# Mutating a nanobody against a Helicobacter DUF3343 protein

Our target is a DUF3343 domain-containing protein from Helicobacter: MIKGYVLVFTTSSAFESEAILKDLGITIKLVPTPREFSSDCGISVYFEASKEEFDIIPNALNSAKIEYEIKKI

Our starting nanobody is: QVQLVESGGGSVQAGGSLRLSCAASGSTGSINLMGWFRQAPGKEREGVAALNTRSGETYYADSVKGRFTVSLDNAKNTVYLQMNSLKPEDTALYYCAASPVRTTDPSDPEFYNYWGQGTQVTVSA

This is the structural model for those sequences.
């Protein structure tokens, strides 16, 4: 199980990322961006994914042309 | 689909140098991260060096800083690892890896989707 955050630069990217990952069936939640991470946006998408589910996330977000960074915890 | 082929491994004496190459083919336009990992017998695979293919930013494990240099030839879709001042503890099977992910933690093998078969590096005392 991989747990992490999709960090984004705009609020619209956070909502779009949430929608994309939810449609893929990945366990997600919009959360305040943890203080230990640098981001231009105060909202991030927390996720819990298997390795197989995780491998889908970058391609989905890249295809939607979302600017993001992923941090694993 | 991306295929990765390593080359350049071999045996050298301590203090020597080797240059590893990793040629990428297939849908390489989707790759944002390329890195080198190594695994010695009985040990876990560890990140050695990585490069963000969009920004050119590089990352190194502390154990290799100042000795190893990662670089990219975009025209050939080939990443290189120049290994200088080799030590016996650098002996390992070296893997090239690639990912479409964007991250600031490129040392974690769980972020990589594509892996080469590995090339052996042996450093004798």
């Amino acid at each position: 199980m991989i747990k992490g955050y999709v960090l984004v630069f705009t609020t619209s990217s956070a909502f779009e990322s949430e929608a994309i990952l939810k449609d893929l069936g990945i366990t997600i939640k919009l959360v305040p961006t943890p203080r230990e991470f640098s981001s231009d946006c105060g909202i991030s998408v927390y996720f819990e994914a298997s390795k197989e589910e995780f491998d889908i996330i970058p391609n989905a977000l890249n295809s939607a042309k979302i600017e993001y960074e992923i941090k694993k915890i | 689909q991306v295929q990765l082929v390593e080359s350049g491994g071999g045996s050298v004496q301590a203090g020597g140098s080797l240059r590893l190459s990793c040629a990428a083919s297939g849908s390489t336009g989707s790759i944002n991260l390329m890195g080198w990992f190594r695994q010695a017998p009985g040990k876990e695979r560890e990140g050695v060096a990585a490069l963000n293919t969009r920004s050119g930013e590089t990352y190194y494990a502390d154990s290799v800083k100042g000795r190893f240099t990662v670089s990219l030839d975009n025209a050939k879709n080939t990443v290189y690892l120049q290994m200088n001042s080799l030590k016996p503890e650098d002996t390992a099977l070296y893997y090239c890896a690639a990912s479409p992910v964007r991250t600031t933690d490129p040392s974690d093998p769980e972020f990589y989707n594509y892996w080469g078969q590995g090339t052996q590096v042996t450093v004798s005392a």

On the target, the site includes a helical stretch from Lys51 to Asn62, a loop carrying Glu67 and Tyr68, a strand from Glu69 to Lys72, and nearby Ile2. The nanobody meets it with its third binding loop, CDR3. Numbering is sequential along each chain, not by an antibody scheme.

Every structure and binding change here is computed, with nothing measured at the bench. Each variant puts one mutation into the current lead, our best design so far.

## p.Arg102His

We begin in CDR3 with Arg102, which forms a salt bridge with the target's Glu67, rests against Tyr68 and shares a backbone hydrogen bond with Ile70. With histidine here, predicted binding drops steeply. No reliable pose emerges, perhaps because histidine lacks arginine's reach and dependable charge.

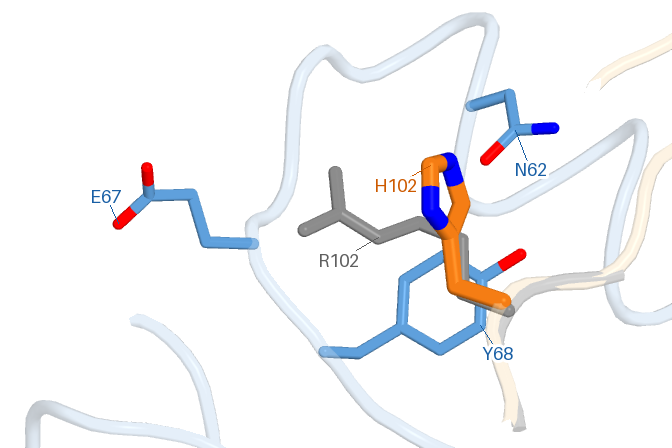
Close-up of p.Arg102His, old side chain gray and new one orange, with target Asn62, Glu67 and Tyr68 in blue. The close-ups each come from a single predicted structure, whose polar contacts are dashed; the text follows the consensus of the predictions, so the two can differ.

## p.Glu110Asp

The binder's Glu110 touches target Ile2, pairs with Lys72 and hydrogen-bonds to Lys51 through its backbone. Against the current lead, p.Glu110Asp raises predicted affinity, so we keep it. The contacts are unchanged and leave the gain unexplained, though a shorter acid may hold the same salt bridge with less flexibility.

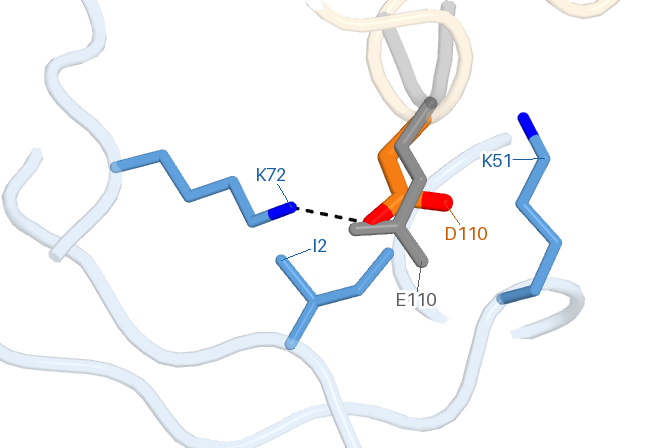
Position 110 with p.Glu110Asp, beside target Ile2, Lys51 and Lys72.

## p.Thr103Asn

Our Thr103 hydrogen-bonds to the backbone of target Ile70. Asparagine gives a worse predicted binder. It bonds to the backbones of Tyr68 and Ile70 and leans on Glu69, while the binder's Arg102 gains bonds to Asn62 and Tyr68 but loses those to Glu67 and Ile70. The rearrangement apparently costs more than it returns.

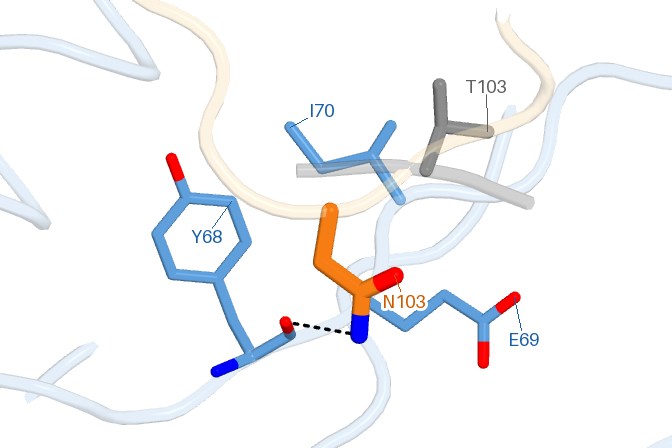
Target Tyr68, Glu69 and Ile70 around p.Thr103Asn.

## p.Arg102Tyr

Back to our Arg102, still touching target Glu67, Tyr68 and Ile70. The computed verdict on tyrosine is a severely impaired binder. The model cannot place it confidently, and a neutral ring is probably a poor substitute for a flexible cation.

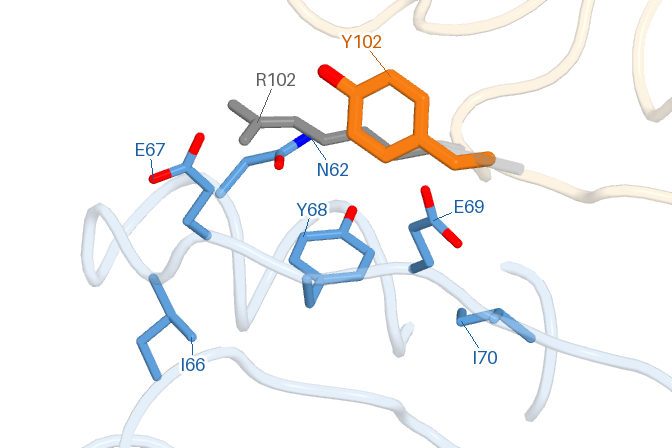
The p.Arg102Tyr mutation with target Asn62 and Ile66 through Ile70.

## p.Ser30Thr

Over in CDR1, Ser30 just grazes the target's Asn62. The threonine variant seems, by prediction, to bind about as strongly as the current lead, which stays. Thr30 makes no lasting contact, suggesting this position contributes little.

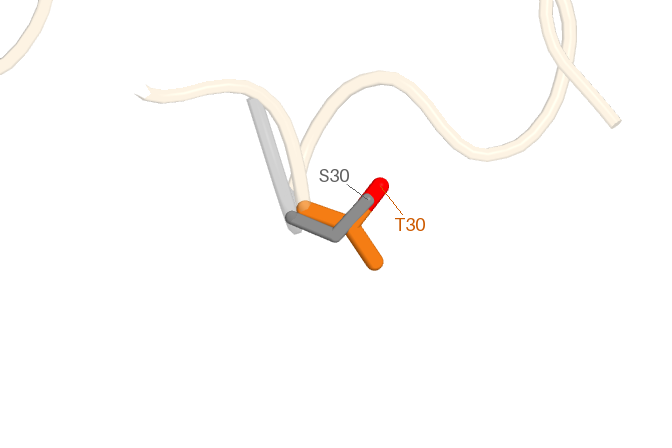
Close-up of p.Ser30Thr, with no target residue near enough to draw.

## p.Asn113Thr

At the far end of CDR3, Asn113 lies against Asp55 on the target helix. Given threonine, modelled binding rises, and we carry the mutation forward. Thr113 keeps that contact and adds a hydrogen bond to Asp55, while our Asp110 now also nestles against Lys72. A short hydroxyl side chain plausibly suits the carboxylate.

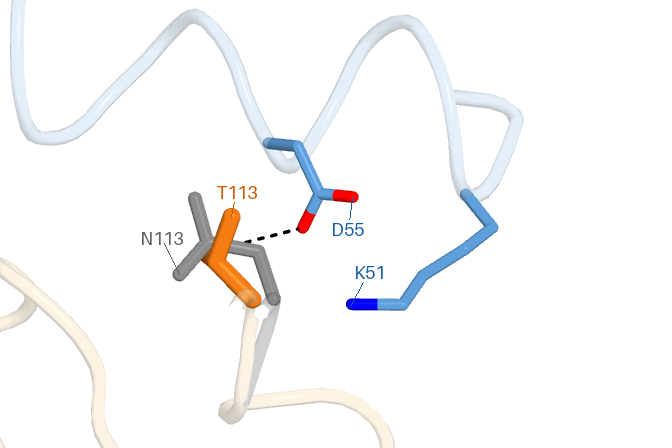
Target Lys51 and Asp55 beside p.Asn113Thr.

## p.Phe111Ala

The binder's Phe111 sits against target Phe54, Ile70 and Lys72. Relative to the current lead, alanine sharply lowers predicted affinity. No convincing pose remains, likely because a methyl group cannot cover this hydrophobic patch.

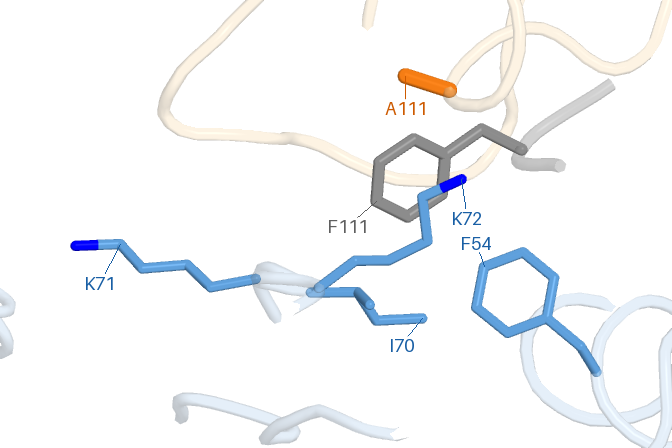
The p.Phe111Ala mutation amid target Phe54, Ile70, Lys71 and Lys72.

## p.Phe111Leu

Now take that same ring, with the same three neighbours, and substitute leucine. We get a better predicted binder and a new lead. Of the three, Leu111 retains only Phe54, but our Thr104 gains hydrogen bonds to target Glu69, and Arg102 a backbone bond to Tyr68. Leucine may supply enough hydrophobic bulk while letting the loop settle along the strand.

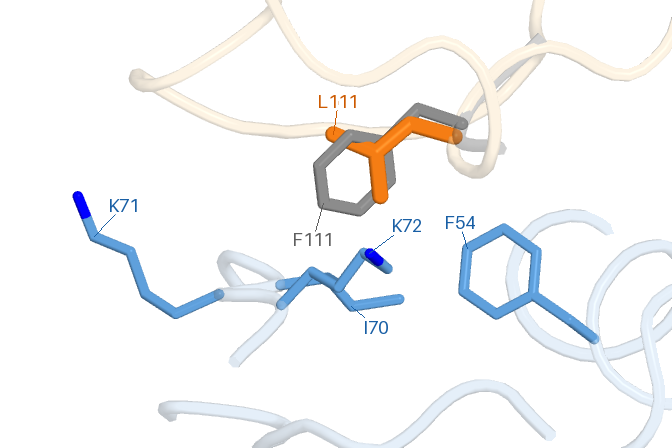
Target Phe54, Ile70, Lys71 and Lys72 around p.Phe111Leu.

## p.Thr103Ile

Next, isoleucine replaces Thr103, whose hydroxyl bonds to the target backbone at Ile70. The model's verdict is a badly impaired binder. Ile103 touches Glu69 and bonds backbone to backbone with Ile70. Despite new contacts elsewhere, our Arg102 loses its Ile70 bond and Thr104 its Glu69 bonds. The hydroxyl may be what keeps this stretch aligned.

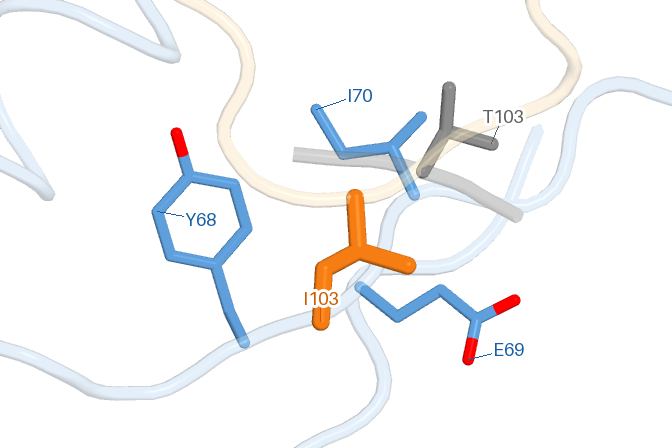
Close-up of p.Thr103Ile against target Tyr68, Glu69 and Ile70.

## p.Tyr112Pro

Our Tyr112 engages target Lys51 through a backbone hydrogen bond. The proline variant is predicted to bind far less strongly than the current lead. That bond survives, so the contacts offer no explanation. Proline's ring might strain the loop.

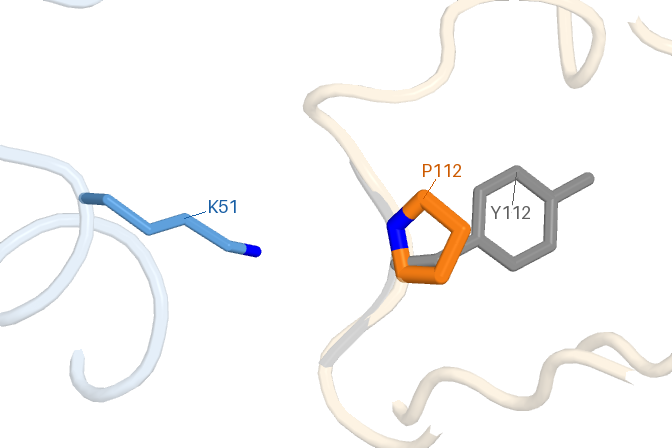
The p.Tyr112Pro mutation near target Lys51.

## p.Ser30Leu

In the current lead, Ser30 has no stable contact with the target. Given leucine, computed binding stays level, and we retain serine. The longer side chain finds no lasting partner either, as befits a peripheral position.

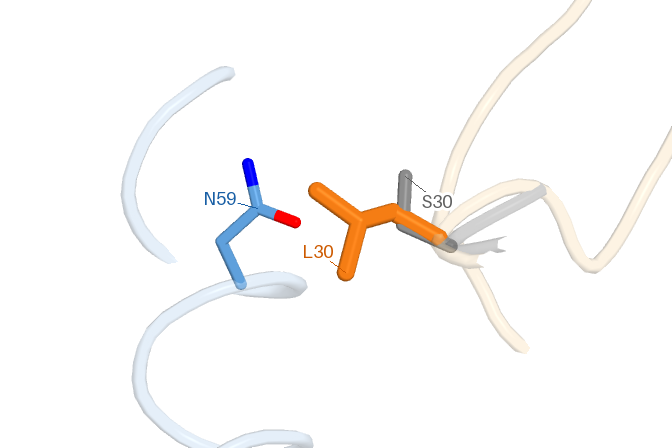
Position 30 with p.Ser30Leu, shown with target Asn59.

## p.Thr103Val

Valine matches the shape of our Thr103 but swaps a methyl for the hydroxyl that bonds to target Ile70. Against the current lead, it greatly lowers predicted affinity. Val103 merely rests on Ile70, and our Thr104 loses its backbone bond to Glu69. With shape held nearly constant, this is our clearest hint that the hydroxyl matters.

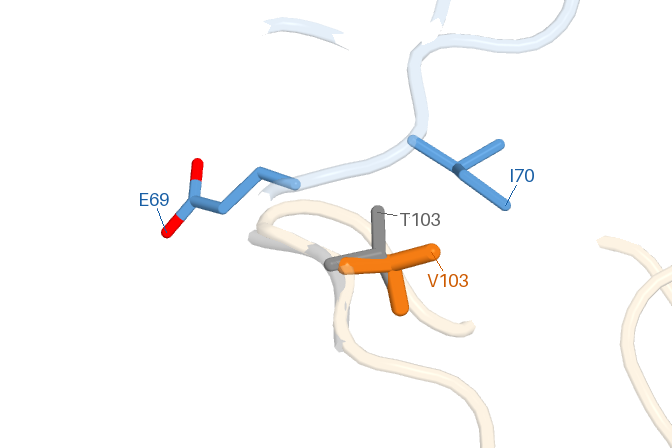
Target Glu69 and Ile70 alongside p.Thr103Val.

## p.Tyr112Phe

Here we remove the hydroxyl from Tyr112, whose backbone bonds to target Lys51. The prediction is essentially no change in binding, so tyrosine stays. Phe112 makes the same bond, and the hydroxyl looks dispensable.

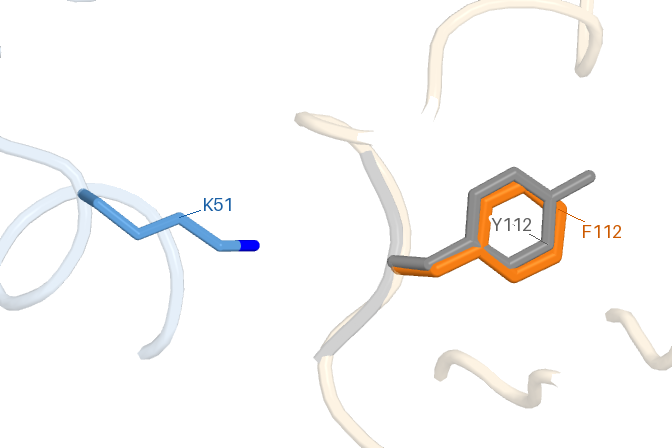
Close-up of p.Tyr112Phe with target Lys51.

## p.Asp108Gly

The binder's Asp108 lies against target Lys72 and forms a salt bridge with it. For glycine, the computed verdict is an impaired binder. Gly108 has no persistent target contact, and the missing charge pair is the likely cost.

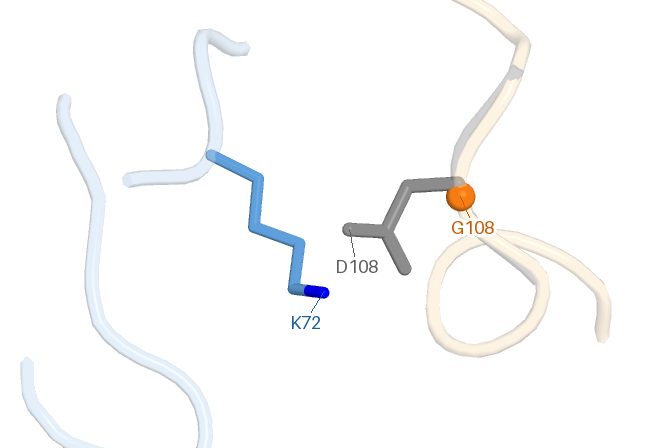
Target Lys72 beside p.Asp108Gly.

## p.Arg102Trp

Our Arg102 now pairs with target Glu67, touches Tyr68 and makes backbone bonds to Tyr68 and Ile70. The tryptophan variant is expected to bind much less strongly than the current lead. It yields no trustworthy pose. As with histidine and tyrosine, a ring seems unable to stand in for arginine's long, charged arm.

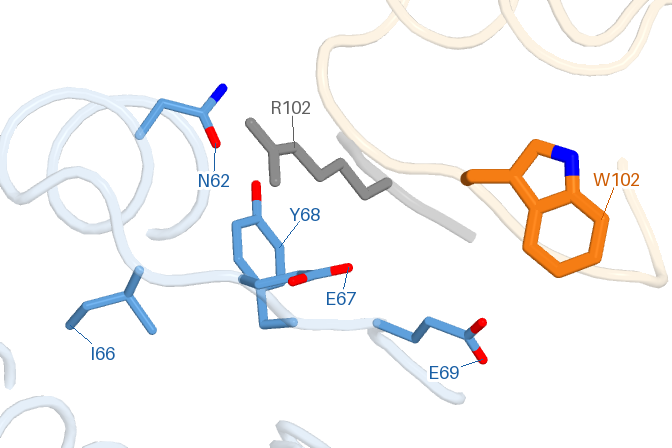
The p.Arg102Trp mutation with target Asn62 and Ile66 through Glu69.

## p.Asp108Leu

We return to Asp108, the salt-bridge partner of target Lys72. Given leucine, predicted binding falls steeply, and the pose becomes uncertain. Like glycine, leucine removes the charge. It also puts greasy bulk near the lysine's amino group, which may explain the larger loss.

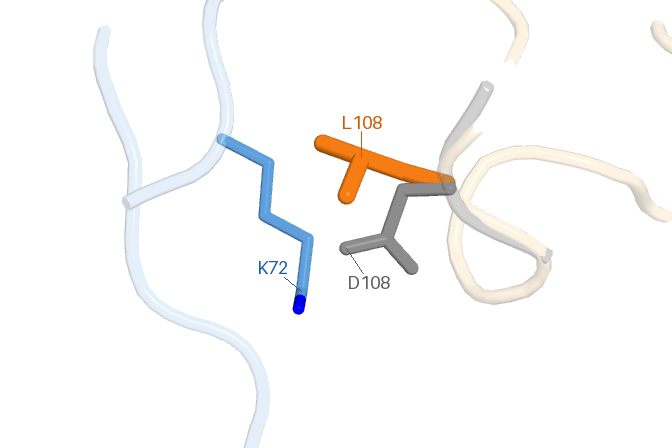
The p.Asp108Leu variant laid onto the earlier design's pose, with target Lys72.

## p.Pro106Leu

Pro106 sits within CDR3 without a consistent target contact. Compared with the current lead, leucine raises predicted affinity, and we keep it. Leu106 makes no lasting contact either, and our Thr104 loses its backbone bond to target Glu69, so contacts do not account for the gain. Removing proline may let the loop relax.

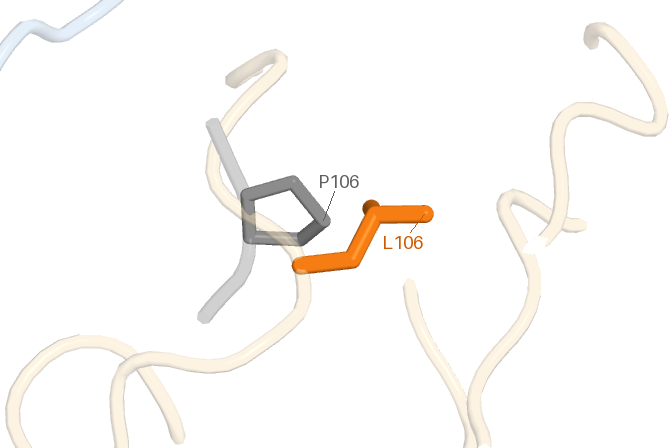
Close-up of p.Pro106Leu, with no target residue close enough to show.

## The resulting design

Our best design combines p.Pro106Leu, p.Glu110Asp, p.Phe111Leu and p.Asn113Thr. It is predicted to bind far better than the starting nanobody, with a confidently modelled interface.

Its sequence is: QVQLVESGGGSVQAGGSLRLSCAASGSTGSINLMGWFRQAPGKEREGVAALNTRSGETYYADSVKGRFTVSLDNAKNTVYLQMNSLKPEDTALYYCAASPVRTTDLSDPDLYTYWGQGTQVTVSA

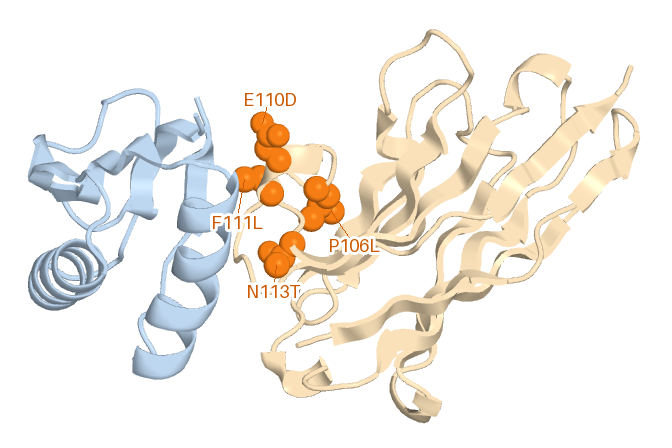
The final complex, target pale blue and binder pale orange, with side chains that differ from the start as orange spheres.

## What this target wants

Along the target's loop and strand, the predictions favor a well-aligned set of hydrogen bonds. Binder Arg102 makes backbone bonds to Tyr68 and Ile70, Thr103 offers its hydroxyl to the Ile70 backbone, and Thr104 reaches Glu69 and Lys71. Arginine is preferred to every ring tried at 102, although its Glu67 salt bridge is absent from the final model, so charge may not be the whole story.

Around target Lys72, they favor acids, with aspartate at binder positions 108 and 110. Against the helix, they favor a medium-sized hydrophobe at 111 for Phe54 and a small hydrogen-bond donor at 113 for Asp55. The binder's Pro100 and Val101 cover target Pro58, but neither is varied here.

Position 112 accepts either aromatic tried, position 30 appears indifferent, and leucine outdoes proline at 106 without a direct contact. The predictions argue against rings at 102, replacing threonine at 103, losing the charge at 108, alanine at 111 and proline at 112.